# Designing a minibinder for a CMP/dCMP-type deaminase domain

The target is a CMP/dCMP-type deaminase domain-containing protein, and the sequence here may be just one domain of it. The binding site combines an exposed strand with a neighboring helix and loops.

Target sequence: MVRSEDYQAMLVVAIAEARLGLAEGGIPIGAATFDGEGNLLGRGHNRRVQENDPSVHAETDALRKAGRQRSYRNSTMVTTLVPCWYCGSSVRQFNIGTLVVGDSVNTASK

Starting binder, 63 residues: STRIVFIPLDFQAYILDILKELKKNPKIKPDSKQYKEIIEELREQLKRNGLTDEEIEELFSQN

Here is the predicted structure of the unmutated complex.
């Protein structure tokens, strides 16, 4: 079962994907999806540049790498960026159980 | 429905590391549309995390 203390390690995977994307010459945005037990289902990064395809966001790349699942309801997706409306809609449509976003908690900052 | 959780990230340090890696990347030329798009993305992430335009410019000028 995924616990809150696992989220930081999961975020590291998304950050590593963002860095891979940049190393390839692309936009440095990463994401990863994990099942209810914390096993990696798929990891990905924005590939707009690499694939010449504006629909390949980090979240969609991670989801296509995760593939068919009986359900995403107990899954956790971690991203390096708050999803846009396009990817947020996909997260909702597939019933992703938890979306974890790296943030400085700066929304409560001075 | 999807539960949304925010977790701590030293966001300025992370963005500075990305900027450093961008500046070293020979595939992404500074005058390219691609470079400009990445810079704008980094700026937006910093704004989302509470930095003003002035703070962002100061941060980028250090590097």
């Amino acid at each position: 079962m995924v616990r809150s203390e696992d989220y930081q390690a999961m975020l590291v995977v998304a950050i590593a994907e963002a860095r891979l994307g940049l190393a390839e010459g692309g936009i440095p945005i990463g994401a990863a999806t994990f099942d209810g037990e914390g096993n990696l289902l798929g990891r990905g990064h924005n590939r707009r540049v690499q694939e010449n395809d504006p629909s390949v966001h980090a979240e969609t790349d991670a989801l296509r790498k995760a593939g068919r699942q009986r359900s995403y309801r107990n899954s956790t997706m971690v991203t390096t960026l708050v999803p846009c409306w396009y990817c947020g809609s996909s997260v909702r449509q597939f019933n992703i159980g938890t979306l974890v976003v790296g943030d400085s908690v700066n929304t409560a900052s001075k | 429905s999807t539960r949304i959780v925010f977790i701590p990230l030293d966001f300025q340090a992370y963005i500075l590391d990305i900027l450093k890696e961008l500046k070293k990347n020979p595939k992404i030329k500074p005058d390219s549309k691609q470079y400009k798009e990445i810079i704008e993305e980094l700026r937006e992430q910093l704004k989302r995390n509470g930095l003003t335009d002035e703070e962002i410019e100061e941060l980028f000028s250090q590097n």

The binder's strand pairs with the target's strand around Leu99 to Asp103, while two binder helices lie across the adjacent surface. All structures are modeled, so read every effect on binding as a prediction rather than a measurement. Each design makes replacements in the best binder so far, called the reference, and is compared with it.

## Phe6Tyr and Leu9Met

How do Phe6Tyr in the strand and Leu9Met in the following loop affect binding?

Prediction: Predicted binding is stronger, and this design becomes the reference. Tyr6 keeps phenylalanine's contacts with target Val101 and Asp103. Met9 still meets target Leu11 and Gly102 and adds Ile15, although a backbone hydrogen bond to Asp103 disappears. Methionine's longer reach may suit this nonpolar patch, but neither replacement is tested alone.

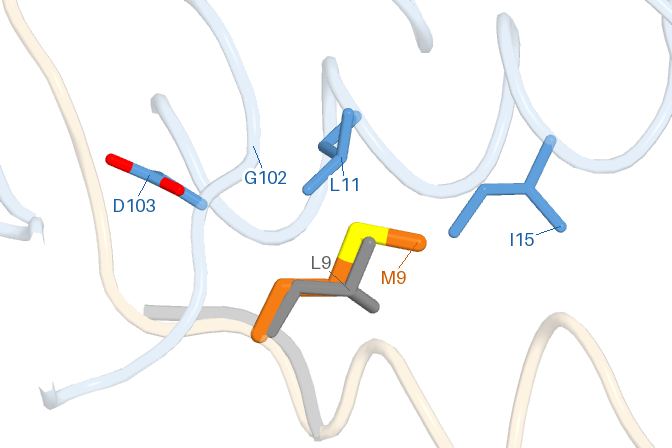
Leu9Met, with the old side chain gray, the new one orange, and target Leu11, Ile15, Gly102 and Asp103 blue. Each close-up shows one of several predicted models, with close polar atoms joined by dashes; the discussion ignores those that don't recur across predictions.

## Ile18Leu

What does Ile18Leu do in the first helix?

Prediction: It ranks better and is carried forward. Isoleucine touches target Pro28, whereas leucine spans both Pro28 and Leu22. Binder Asn25 and Gln45 gain hydrogen bonds to the target backbone, while binder Ile38 and Glu41 lose some packing. Branching farther from the backbone probably fits this hydrophobic surface better.

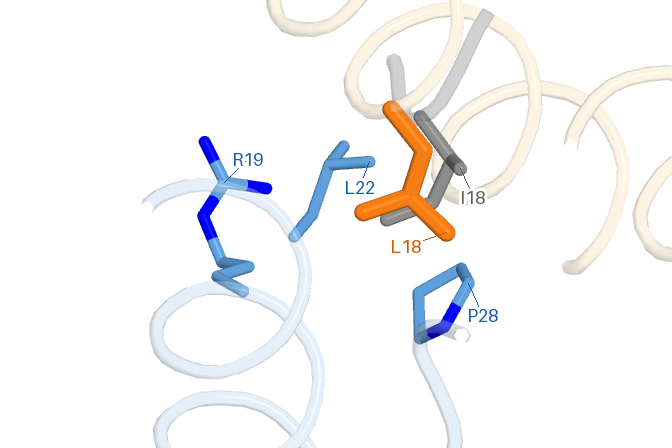
Ile18Leu beside target Arg19, Leu22 and Pro28.

## Leu18Phe

What if Leu18Phe puts a ring at the same position?

Prediction: Predicted binding is far weaker, so Leu18 stays. The ring keeps target Leu22 and Pro28 and adds Ala18 and Arg19, but binder Asn25 and Asn49 lose hydrogen bonds. Its bulk may shift how the helices sit; touching more residues need not mean a better fit.

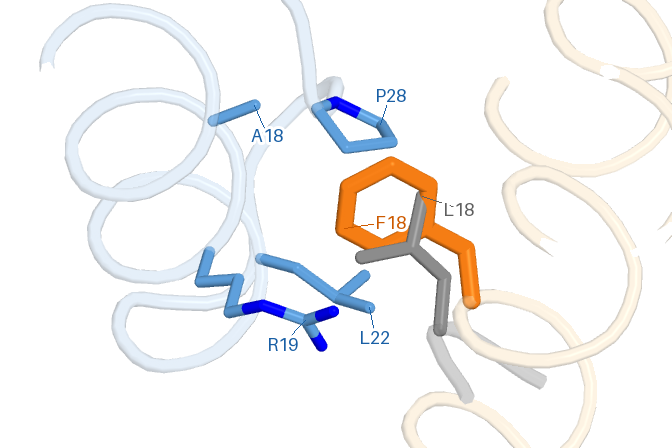
Leu18Phe beside target Ala18, Arg19, Leu22 and Pro28.

## Arg3Lys, Phe11Leu and Leu18Phe

How does Leu18Phe fare alongside Arg3Lys in the strand and Phe11Leu in the first helix?

Prediction: The design ranks far worse. Lys3 lacks arginine's hydrogen bond to target Tyr7, Leu11 keeps target Ser104 and adds Leu81, and Phe18 retains leucine's partners. Binder Glu21 loses its salt bridge to target Arg19. Since Leu18Phe alone ranks far worse, it may account for the drop.

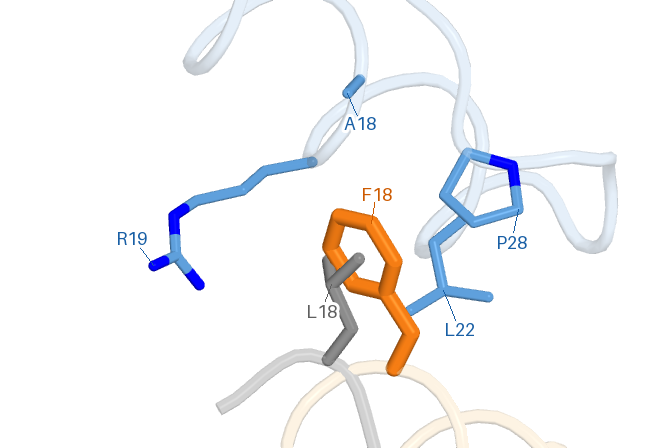
Leu18Phe in this combination, with target Ala18, Arg19, Leu22 and Pro28.

## Tyr6Phe, Ile7Ser and Asn49Ser

What follows from Tyr6Phe and Ile7Ser in the strand, with Asn49Ser in the second helix?

Prediction: The predicted effect is strongly negative. Ser7 hydrogen-bonds to target Gln8 but gives up isoleucine's packing against Tyr7, Gln8, Leu11 and Val100, and its backbone pairing with Asp103. Phe6 trades target Asp103 for Val105, and Ser49 loses asparagine's hydrogen bonds to target Ser104. Vacating a largely nonpolar patch is a plausible cause, though not an isolated one.

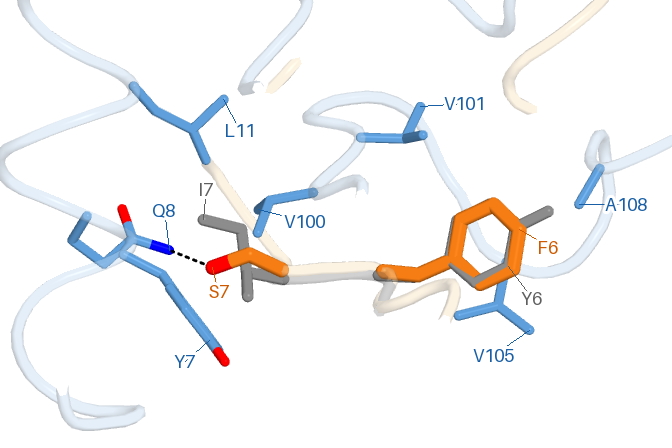
Ile7Ser and Tyr6Phe near target Tyr7, Gln8, Leu11, Val100, Val101 and Val105.

## Glu21Asn and Ile38Lys

What happens with Glu21Asn in the first helix and Ile38Lys in the second?

Prediction: This pair ranks far worse. In the reference, Glu21 forms a salt bridge with target Arg19, and Ile38 rests against target Leu22. The variant cannot be placed reliably, so losing a charge pair and burying a lysine are only possible explanations.

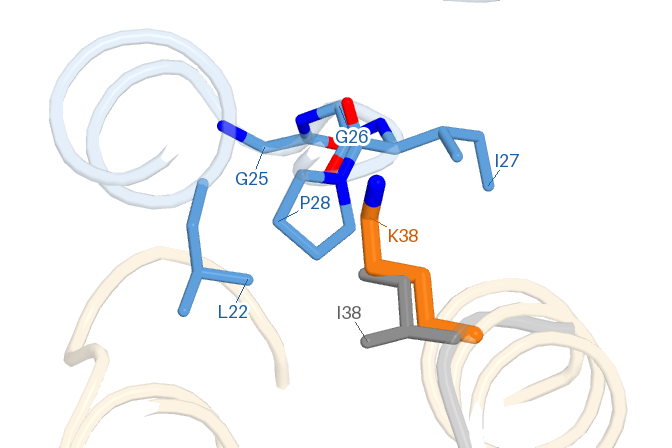
Ile38Lys laid onto the earlier design's pose, near target Leu22 and Gly25 through Pro28.

## Glu41Asp

How does shortening an acid in the second helix, Glu41Asp, affect binding?

Prediction: Predicted binding is about the same, and the reference stays. Both acids lie against target Ile27, suggesting that this contact does not need glutamate's full length.

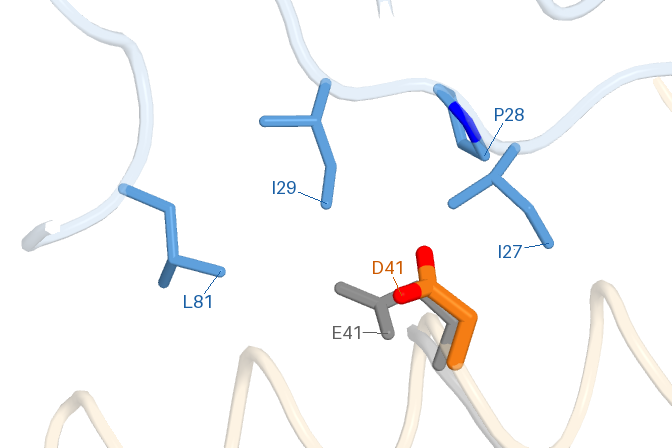
Glu41Asp with target Ile27, Pro28, Ile29 and Leu81.

## Lys29Pro

What does Lys29Pro do in the loop between the helices?

Prediction: It ranks about level and is not kept. Neither residue makes lasting contact with the target, and the loop apparently accommodates proline's restricted backbone.

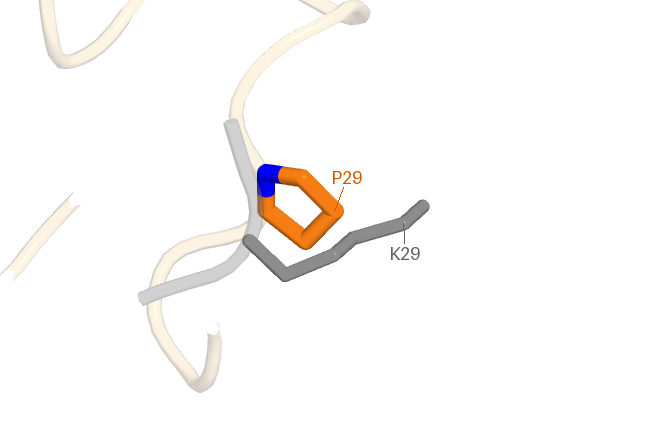
Lys29Pro, with no target residue near enough to draw.

## Gln45Phe

How does Gln45Phe in the second helix fare?

Prediction: It is predicted to impair binding. Glutamine packs against target Leu81 and hydrogen-bonds to the backbone of Pro28. Phenylalanine touches target Thr80 and Leu81 but cannot make that bond, and binder Asn49 loses its bonds to target Ser104. The added packing seems not to compensate.

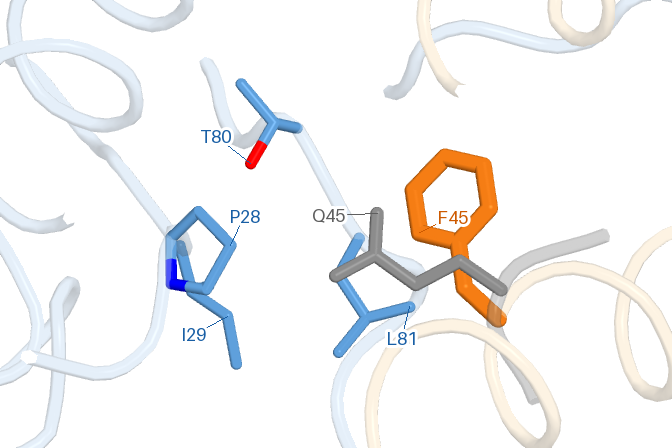
Gln45Phe among target Pro28, Ile29, Thr80 and Leu81.

## Gln45His

What about a polar ring, Gln45His?

Prediction: Predicted binding is weaker. Histidine keeps target Leu81 but misses the hydrogen bond to Pro28. Although it can donate such bonds, its ring may lack glutamine's reach or orientation.

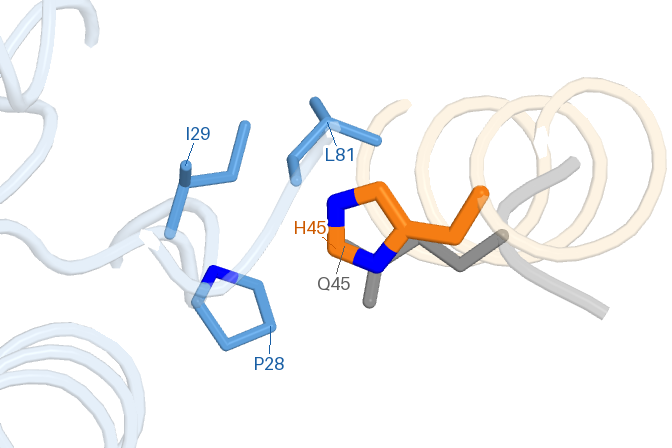
Gln45His near target Pro28, Ile29 and Leu81.

## Leu22Lys

What is the effect of Leu22Lys in the first helix?

Prediction: The design ranks far worse. Binder Leu22 normally meets the target's own Leu22, and with lysine no dependable binding arrangement emerges. A charged side chain probably suits this hydrophobic contact poorly, because shielding a charge from water is costly.

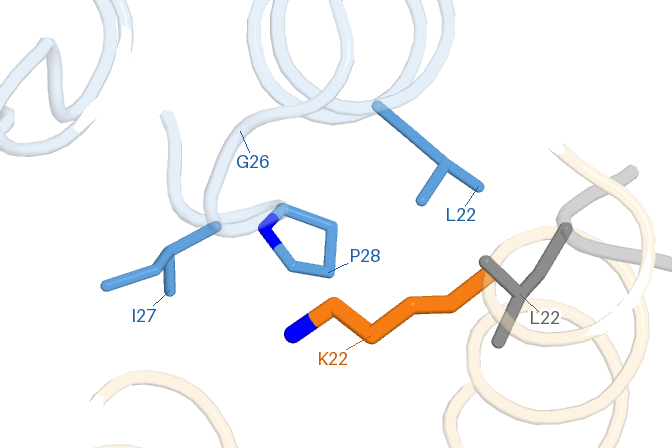
Binder Leu22Lys near target Leu22, Gly26, Ile27 and Pro28.

## Arg3Asn and Gln34Arg

How do Arg3Asn in the strand and Gln34Arg in the second helix compare with the reference?

Prediction: The predicted effect is roughly neutral, and neither is kept. Asn3 loses the hydrogen bond to target Tyr7 but preserves backbone pairing with Gly97 and Leu99. Arg34 still hydrogen-bonds to target Gly25, while its packing moves to Val49. The salt bridge from binder Glu37 to target Arg48 also goes, suggesting it is dispensable.

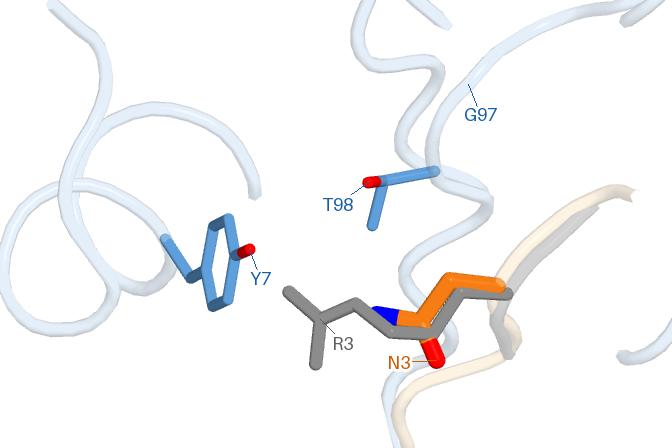
Arg3Asn beside target Tyr7, Gly97 and Thr98.

## Val5Phe, Leu22Phe and Gln45Glu

What happens when Val5Phe in the strand joins Leu22Phe and Gln45Glu in the helices?

Prediction: Predicted binding is much weaker. In the reference, Val5 touches target Tyr7, binder Leu22 meets target Leu22, and Gln45 bonds to target Pro28. The new rings may crowd the interface, but the variant's placement is too uncertain to tell which replacement matters most.

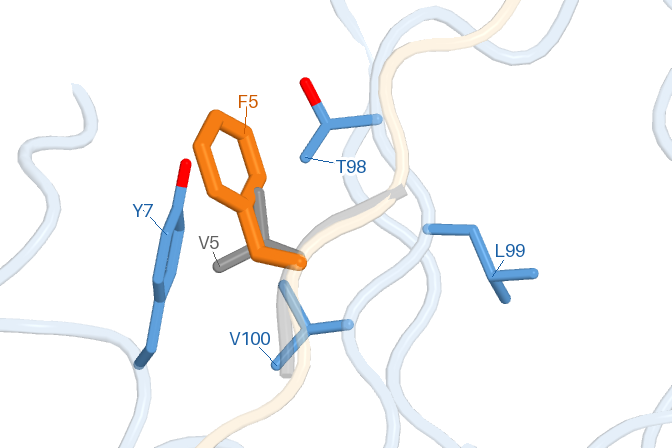
Val5Phe with target Tyr7, Thr98, Leu99 and Val100.

## Glu21Gln and Ile38Trp

How does the helical pair Glu21Gln and Ile38Trp fare?

Prediction: It is predicted to impair binding severely. No trustworthy model of the complex results. Glutamine lacks the charge that pairs with target Arg19, and tryptophan may be too large for isoleucine's place beside target Leu22. Either or both could be responsible.

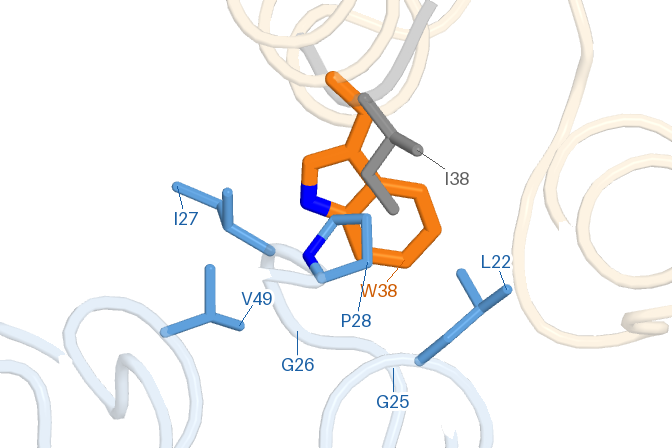
Ile38Trp near target Leu22, Gly25 through Pro28, and Val49.

## Arg3Asn and Asp31Gly

What if Arg3Asn comes with the loop replacement Asp31Gly?

Prediction: The ranking hardly moves, so the reference stays. Asn3 again keeps its backbone pairing and loses the bond to target Tyr7, this time also touching Thr98. Neither Asp31 nor Gly31 steadily engages the target. At binder position 3, the backbone appears to matter more than the side chain.

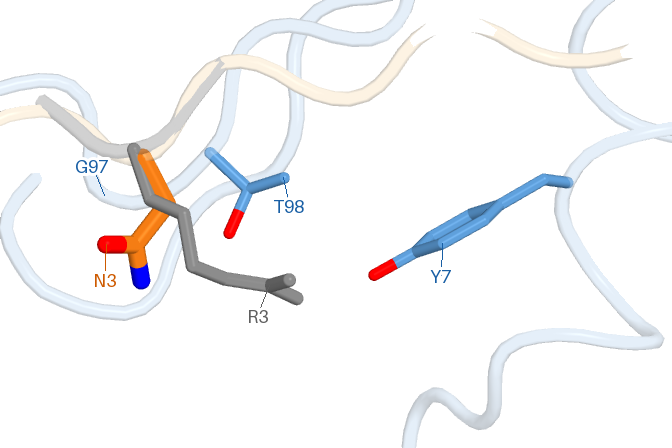
Arg3Asn in this combination, with target Tyr7, Gly97 and Thr98.

## Tyr6Trp, Glu37Trp and Gln45Glu

What results from Tyr6Trp in the strand with Glu37Trp and Gln45Glu in the second helix?

Prediction: Together they rank far worse. Trp6 adds target Val82 to tyrosine's contacts. Trp37 exchanges the salt bridge with target Arg48 for packing against Ile27 and Val49, and Glu45 loses the bond to target Pro28. Lost polar contacts or added bulk could explain the result.

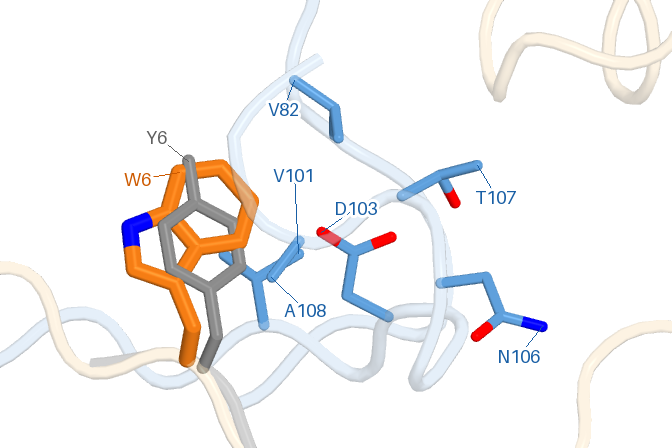
Tyr6Trp near target Val82, Val101, Asp103 and Asn106 through Ala108.

## Gln45Glu

What does Gln45Glu do alone?

Prediction: The predicted effect is negative. Glutamate keeps target Leu81 and adds Ile29 but, when charged, cannot donate a hydrogen bond to the Pro28 carbonyl. Every single replacement tried here loses that bond and ranks worse, suggesting it matters. The drop is smaller than in the preceding design, so one or both tryptophans probably added a cost there.

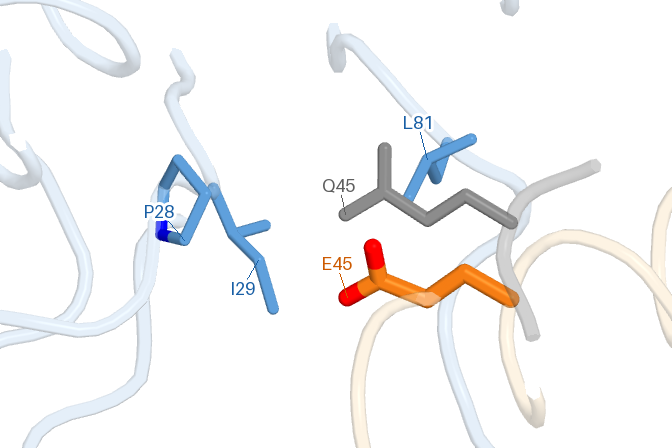
Gln45Glu beside target Pro28, Ile29 and Leu81.

## Thr2Ser

How does Thr2Ser, just before the strand, affect binding?

Prediction: Predicted binding is essentially unchanged, and Thr2 stays. Serine retains the hydrogen bond to the backbone of target Ile96 but loses packing against Val91, Ile96, Thr98 and Leu99. That packing may contribute little, or new contacts between binder Arg3 and target Thr98 may offset it.

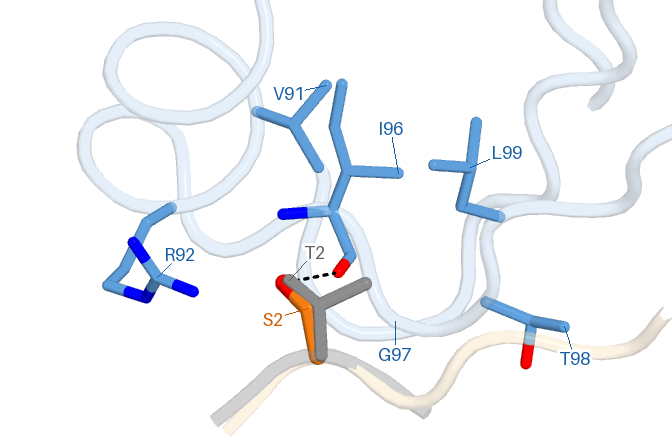
Thr2Ser near target Val91, Arg92 and Ile96 through Leu99.

## Ile7Val, Glu41Ser and Leu51Phe

What happens with Ile7Val in the strand, Glu41Ser in the second helix and Leu51Phe in the loop beyond it?

Prediction: The combination is predicted to improve binding and becomes the reference. Val7 gives up target Leu11 but keeps Tyr7, Gln8, Val100 and the backbone pairing. Ser41 still meets target Ile27, and Phe51 only grazes target Ser104 and Asn106, where leucine had no stable contact. Binder Tyr14 gains target Thr80, and binder Ile38 gains target Gly26 and Pro28. The helices may settle more snugly, but the contacts do not single out a replacement.

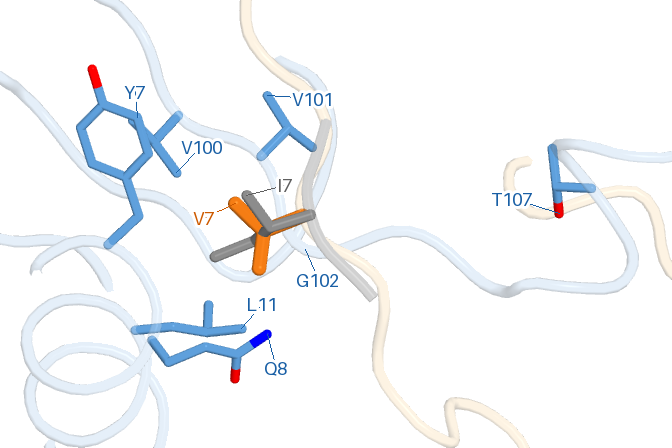
Ile7Val among target Tyr7, Gln8, Leu11 and Val100 through Gly102.

## The resulting binder

That design is the best overall, carrying Phe6Tyr, Ile7Val, Leu9Met, Ile18Leu, Glu41Ser and Leu51Phe. It ranks far better than the start, and its interface is modeled with confidence.

Final sequence: STRIVYVPMDFQAYILDLLKELKKNPKIKPDSKQYKEIIESLREQLKRNGFTDEEIEELFSQN

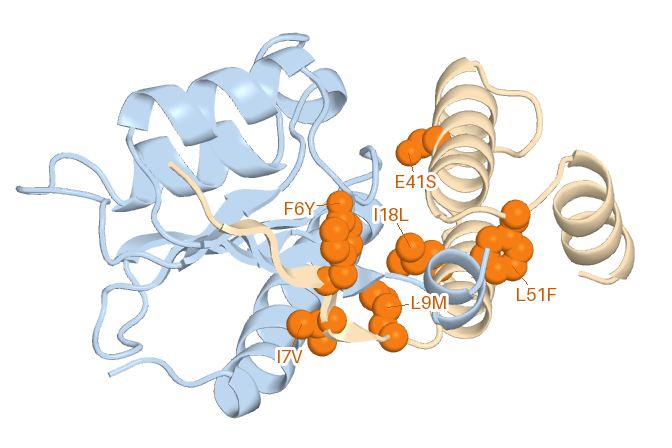
The final complex, with the target pale blue, the binder pale orange and side chains that differ from the start as orange spheres.

## What this target wants from a binder

The predictions favor a binder whose residues 3 to 9 pair backbone to backbone with target Gly97, Leu99, Val101 and Asp103. Compact hydrophobic side chains at binder positions 5 and 7 accompany this pairing, with tyrosine at 6 and methionine at 9 favored as a pair.

Around target Leu22 and Pro28, they favor medium aliphatic side chains: binder Leu18, Leu22 and probably Ile38. They also favor binder Gln45, donating a hydrogen bond to target Pro28. Binder Glu21 opposite target Arg19 looks worth keeping, although it is never replaced alone. Binder positions 2, 29, 31, 34 and 41 tolerate the replacements tried, and position 3 accepts asparagine.

The predictions argue against phenylalanine at binder position 18, lysine at 22, and phenylalanine, histidine or glutamate at 45. Serine at 7, lysine at 38 and large rings at 5, 22, 37 or 38 also look risky, though that evidence comes only from combined replacements.